Client: The target is a DUF1737 domain-containing protein from Acinetobacter: MSQIELSNIKEVIEEDNISSVNYRLDKGWQLLGISSGTYDDGDSKKAYFLYTLGHTEKQPLPDITSRYKKD

The starting nanobody is: EVQLVESGGGLVQPGGSLRLSCAASRFPFFLYAMYWVRQAPGKGLEWVSEIDSRNGDTKYPDSVKGRFTISRDNAKNTLYLQMNSLRPEDTAVYYCAARPSRSYYPDDPDEDYRGQGTLVTVSS

Predicted starting complex, target first:
Amino acid sequence: MSQIELSNIKEVIEEDNISSVNYRLDKGWQLLGISSGTYDDGDSKKAYFLYTLGHTEKQPLPDITSRYKKD
Amino acid sequence: EVQLVESGGGLVQPGGSLRLSCAASRFPFFLYAMYWVRQAPGKGLEWVSEIDSRNGDTKYPDSVKGRFTISRDNAKNTLYLQMNSLRPEDTAVYYCAARPSRSYYPDDPDEDYRGQGTLVTVSS
Repeated sequence: MSQIELSNIKEVIEEDNISSVNYRLDKGWQLLGISSGTYDDGDSKKAYFLYTLGHTEKQPLPDITSRYKKD
Repeated sequence: EVQLVESGGGLVQPGGSLRLSCAASRFPFFLYAMYWVRQAPGKGLEWVSEIDSRNGDTKYPDSVKGRFTISRDNAKNTLYLQMNSLRPEDTAVYYCAARPSRSYYPDDPDEDYRGQGTLVTVSS
């Protein structure tokens, strides 16, 4: 039985990396769901799980360029 | 475990073109925002282009806008950079990179994936 109040969620992300998921849970993200799929990797299929996380507050804007020098 | 392998670098004259490729494996490539960064001799890393995982939106700094085009083929797990109208200041090692997360925290333990690079030299 879910105790999550979805109307309070202000941001949602999806993560496939379990260490990233655990880190975000510690930051107050809530696990909303898990799905699974496959992807092609060379000539084999590999599985992945996708963890949907929600947060009741907007989080820092992702900005790949913030890690690199700008002029 | 994750692999990003760049290719297509080389020596080219000013005004010329090159197409870089990045073969990705051992992660669900289609879920990741992909980008190129470059490092000129003796300089730091400079962001060059980004392509979103979901809608395919692209972004470029003014220094390359209109000359470089990033693209991806999710069926082939491959990222591309088409570089036209090359200039001597574009000389650098070009790295393919992947971002596993949309949110950013200063203490985030996860680092972006990055390949070993391919050298592009623009010189007469």

Consultant: Every structure and outcome here comes from computer prediction, not from measurement.

Client: Numbering sequentially along each chain, is R99P in CDR3 a help, a hindrance, or neither?

Consultant: A predicted help, so it is carried forward. Binder Arg99 rests on target Ile64 but sits near the positive Arg67. Proline makes no steady contact, yet plausibly relieves that repulsion, and the backbone of binder Pro100 gains a hydrogen bond to target Asn17.

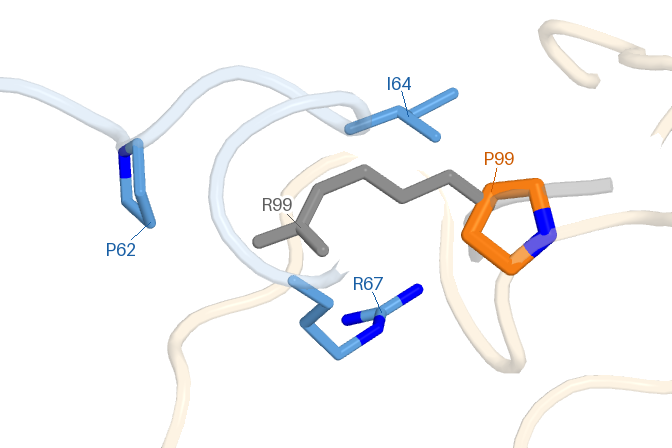
R99P is shown with target Pro62, Ile64 and Arg67 in blue, the old side chain gray and the new orange. Here and below, any dashes link polar atoms that lie close in one sampled model; only those that persist from model to model count as bonds in the text.

Client: What would you expect R102N, also in CDR3, to do to binding?

Consultant: Probably weaken it greatly, so arginine stays. Binder Arg102 forms a salt bridge with target Glu14, bonds to Glu15 through its backbone and lies against Leu50. Asparagine lacks that charge and reach, though its own contacts are unknown because no reliable pose emerges.

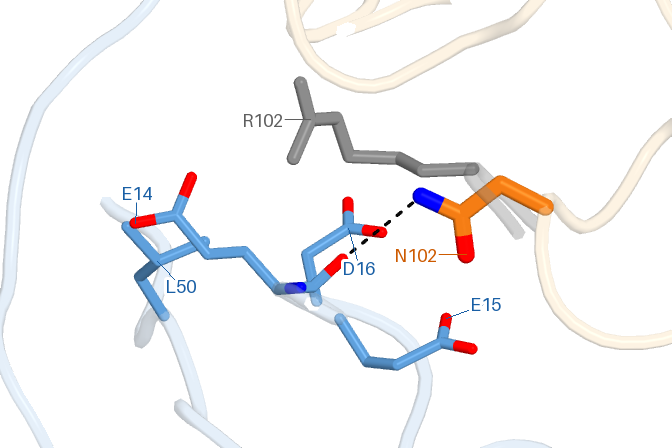
R102N is shown with target Glu14, Glu15, Asp16 and Leu50.

Client: Does Y32H in CDR1 cost us anything?

Consultant: No, it gains predicted binding and joins the best design so far. Both rings touch and hydrogen-bond to target Asp16. The smaller histidine may let its neighbour settle, since binder Leu31 gains contact with that aspartate.

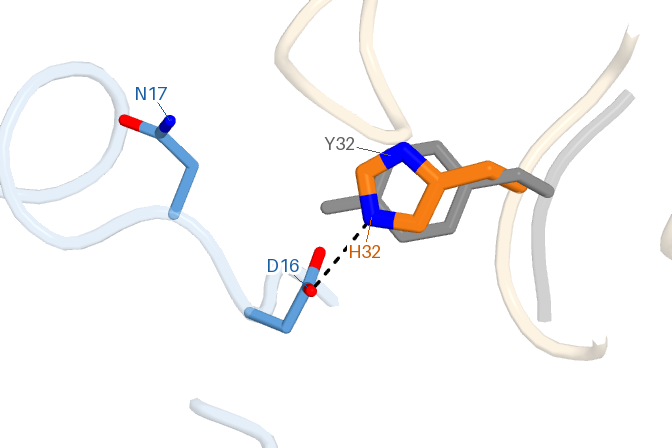
Y32H appears beside target Asp16 and Asn17.

Client: What is your verdict on D112Q in CDR3?

Consultant: A predicted hindrance, so it is dropped. Binder Asp112 pairs with target Arg67, whereas neutral glutamine hydrogen-bonds to target Asn17, apparently a poor exchange for a salt bridge.

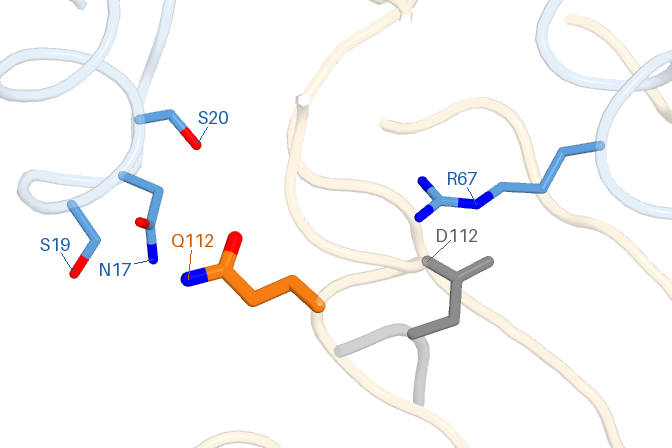
D112Q appears with target Asn17, Ser19, Ser20 and Arg67.

Client: What should Y105A+D110H in CDR3 do to binding?

Consultant: Probably weaken it, so neither is kept. Binder Tyr105 lies against target Arg24 and Pro62, while alanine only grazes Arg24. Binder Asp110 hydrogen-bonds to target Asn17 and Arg67, while histidine rests on Ser19 instead. Either loss could be responsible.

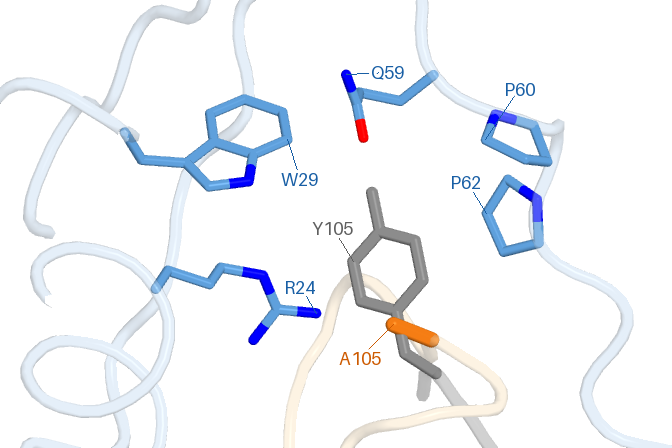
Y105A is drawn with target Arg24, Trp29, Gln59 and Pro62.

Client: Is there a cost to S103L in CDR3?

Consultant: Yes, predicted binding is lost, and serine stays. Binder Ser103 hydrogen-bonds to target Glu15 through both side chain and backbone. Leucine trades those bonds for hydrophobic contact with target Ile13, Trp29 and Leu61, which seems not to compensate.

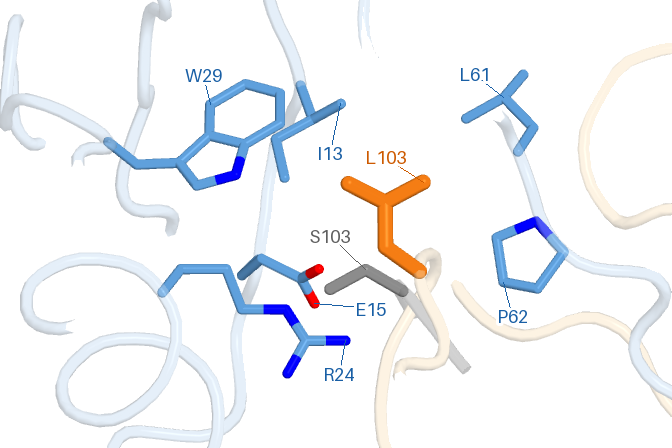
S103L is shown among target Ile13, Glu15, Arg24, Trp29 and Leu61.

Client: Is P106G in CDR3 a help or a hindrance?

Consultant: Neither, really, in the prediction, so it is not adopted here. Binder Pro106 skims target Pro62 and Arg67. Flexible glycine gains a backbone hydrogen bond to Arg67, perhaps offset by binder Arg102 losing its bond to the backbone of target Glu14.

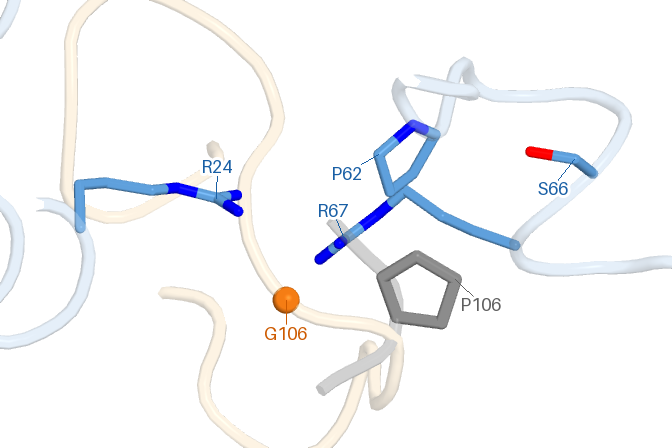
P106G appears with target Arg24, Pro62, Ser66 and Arg67.

Client: What would Y113K, at the end of CDR3, do to binding?

Consultant: Probably nothing, so tyrosine remains. Binder Tyr113 only brushes target Asn17, and lysine finds no lasting partner, suggesting a peripheral position.

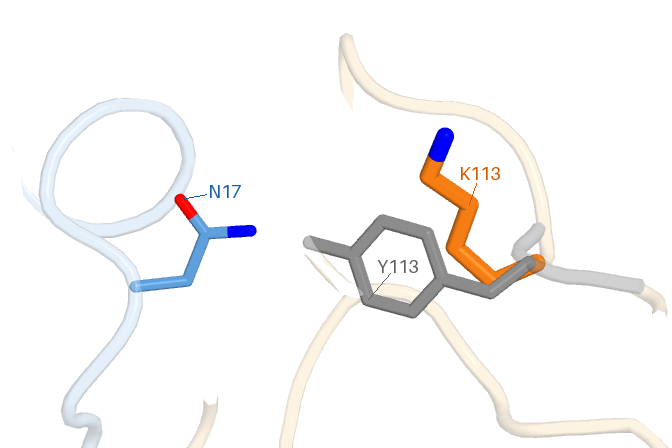
Y113K is drawn beside target Asn17.

Client: Does R26G in CDR1 cost us anything?

Consultant: No cost; predicted binding holds, and the best design so far stands. Binder residue 26 hydrogen-bonds to target Asp41 through its backbone, which glycine does too.

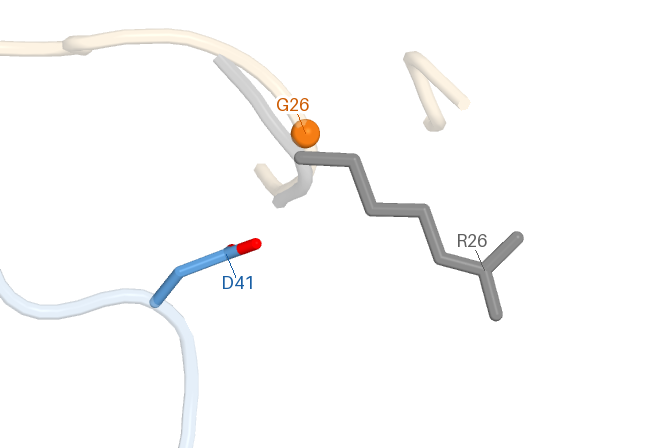
R26G is shown beside target Asp41.

Client: How would you judge S101R in CDR3?

Consultant: A large predicted hindrance, so it is dropped. Binder Ser101 lightly touches target Glu15, Asn17 and Ser20. Arginine reaches Glu15 and the Glu14 backbone, but binder Pro100 loses its bond to target Asn17, and binder Leu31 its contact with target Asp16. The bulk may unsettle the fit despite the complementary charge.

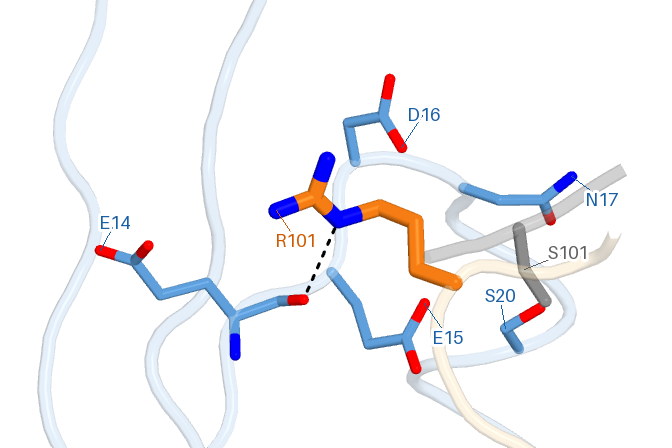
S101R appears among target Glu14, Glu15, Asp16, Asn17 and Ser20.

Client: What do you expect Y35T+Y104N to do to binding?

Consultant: Probably nothing, and neither is kept. In CDR1, Tyr35 rests on target Tyr68, while threonine meets Ile64. In CDR3, Tyr104 lies against target Ile64 and Arg67, while asparagine just grazes Pro62 and Arg67. A new hydrogen bond from binder Ser101 to target Glu15 may help balance this.

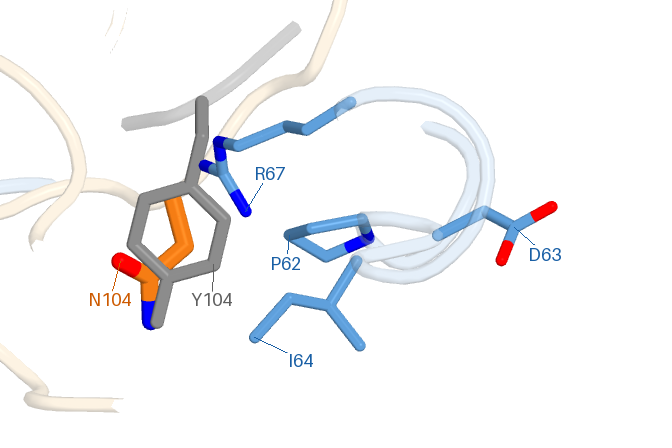
Y104N is drawn with target Pro62, Asp63, Ile64 and Arg67.

Client: Do we lose anything with E50N+P106E?

Consultant: No, modelled binding holds, though neither is adopted. Asparagine at CDR2 position 50 removes a negative charge near target Asp63 but loosens contact with Ile64, effects that may cancel. Glutamate at binder position 106 gives up only proline's faint contacts.

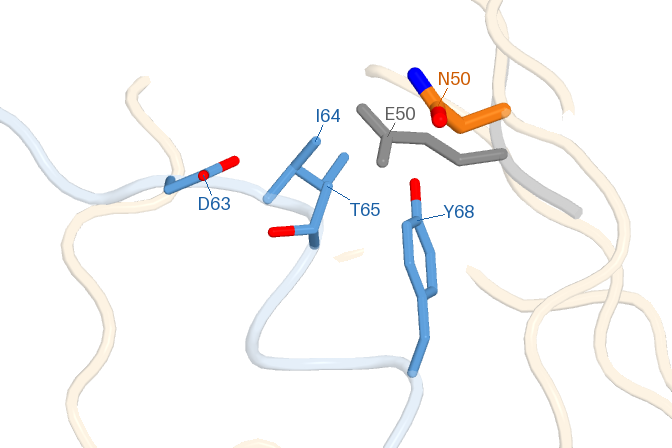
E50N is shown with target Asp63, Ile64, Thr65 and Tyr68.

Client: Is R54Y+P106G a help, a hindrance, or neither?

Consultant: A predicted help, and both are carried forward. In CDR2, Arg54 has no stable contact, while tyrosine brushes target Glu14. Binder Gly106 again bonds to target Arg67. P106G alone makes little difference, which points to Tyr54 or the combination, but so light a touch hardly explains the gain.

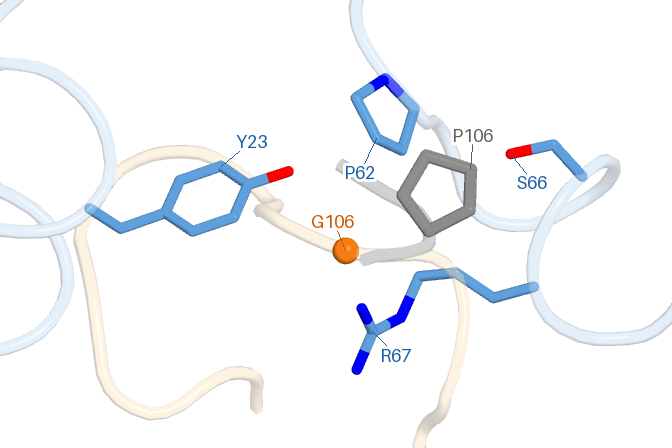
P106G appears with target Tyr23, Pro62, Ser66 and Arg67.

Client: How would L31V in CDR1 affect binding?

Consultant: Probably weaken it greatly, so leucine stays. Both side chains touch target Asp16, Tyr48 and Leu50, so those contacts alone don't explain it. The shorter, beta-branched valine may shift the loop, as binder Arg26 and framework Asn77 lose hydrogen bonds to target Asp41 and Asp40, respectively.

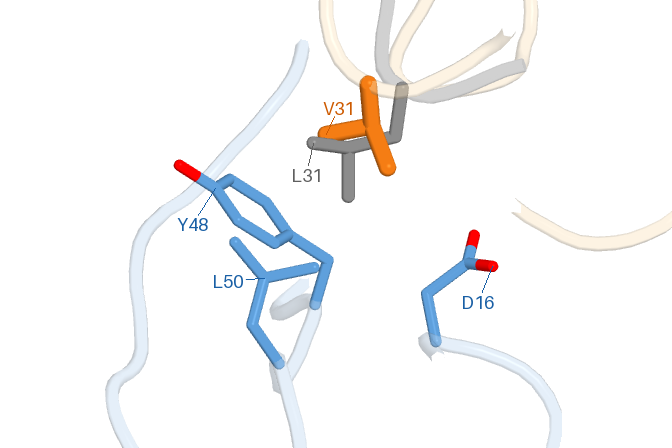
L31V is drawn with target Asp16, Tyr48 and Leu50.

Client: Does R102P in CDR3 cost us anything?

Consultant: Yes, predicted binding falls, and arginine stays. Proline touches target Glu15 and Asp16 but loses arginine's backbone bonds to them and its salt bridge to Glu14. That fits a residue with neither a backbone NH nor a charge.

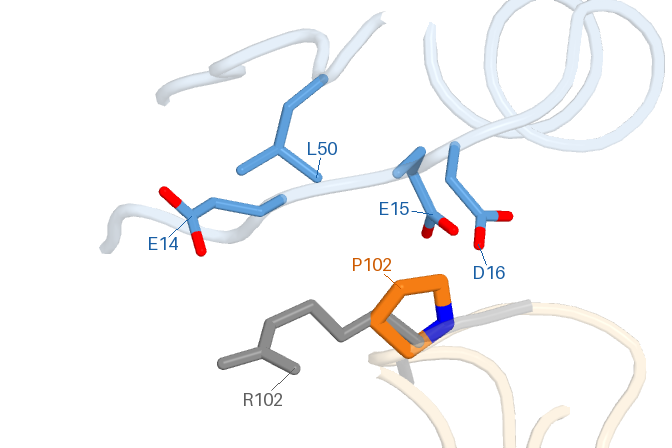
R102P appears with target Glu14, Glu15, Asp16 and Leu50.

Client: What is your verdict on Y104F+D112I in CDR3?

Consultant: A large predicted hindrance, so both are dropped. Phenylalanine keeps tyrosine's contacts with target Ile64 and Arg67 but loses Pro62, Asp63 and a backbone bond to Arg24. Isoleucine touches target Ile64 and Tyr68 but forfeits the Arg67 salt bridge. That echoes D112Q, although either change could contribute.

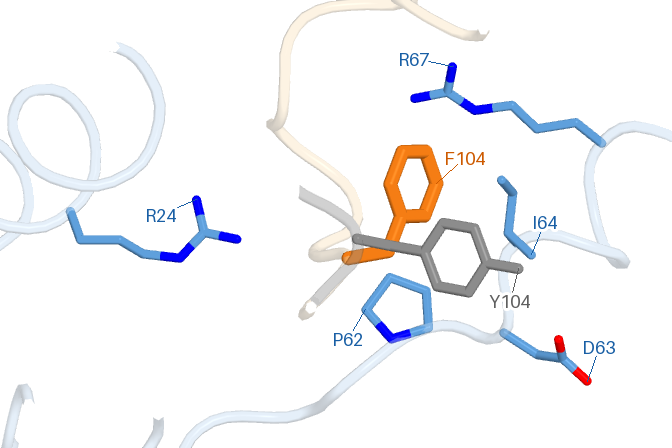
Y104F is shown with target Arg24, Pro62, Asp63, Ile64 and Arg67.

Client: Which design is best overall?

Consultant: The one carrying Y32H+R54Y+R99P+P106G. It is predicted to bind far better than the start, with moderate confidence in the modelled interface: EVQLVESGGGLVQPGGSLRLSCAASRFPFFLHAMYWVRQAPGKGLEWVSEIDSYNGDTKYPDSVKGRFTISRDNAKNTLYLQMNSLRPEDTAVYYCAAPPSRSYYGDDPDEDYRGQGTLVTVSS

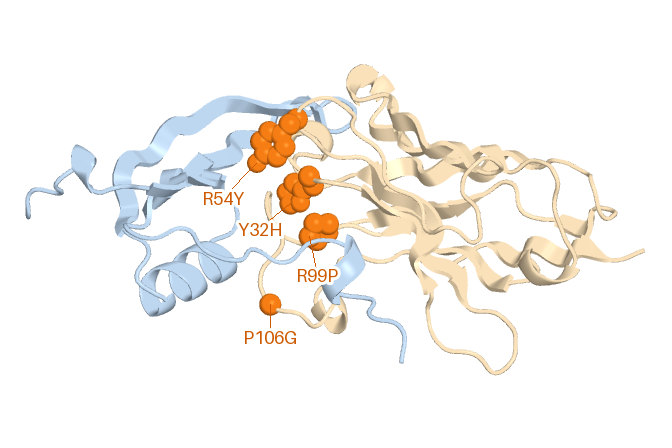
The final complex shows the target in pale blue and the binder in pale orange, with changed side chains as orange spheres.

Client: What does this target want from a binder?

Consultant: The predictions favor a CDR3 that complements the target's charges: binder Arg102 at target Glu14, a small hydrogen-bonding Ser103 at target Glu15, and acidic Asp112 at target Arg67. Near that arginine, proline suits binder position 99 better than another positive charge. In CDR1, they favor histidine at 32 against target Asp16, and leucine at 31 against target Asp16, Tyr48 and Leu50. Binder Tyr54 and Gly106 are favored together.

Binder positions 26 and 113 appear tolerant. The predictions argue against bulky arginine at 101, leucine at 103, valine at 31, the pair Y105A+D110H, and giving up the salt bridge at either 102 or 112.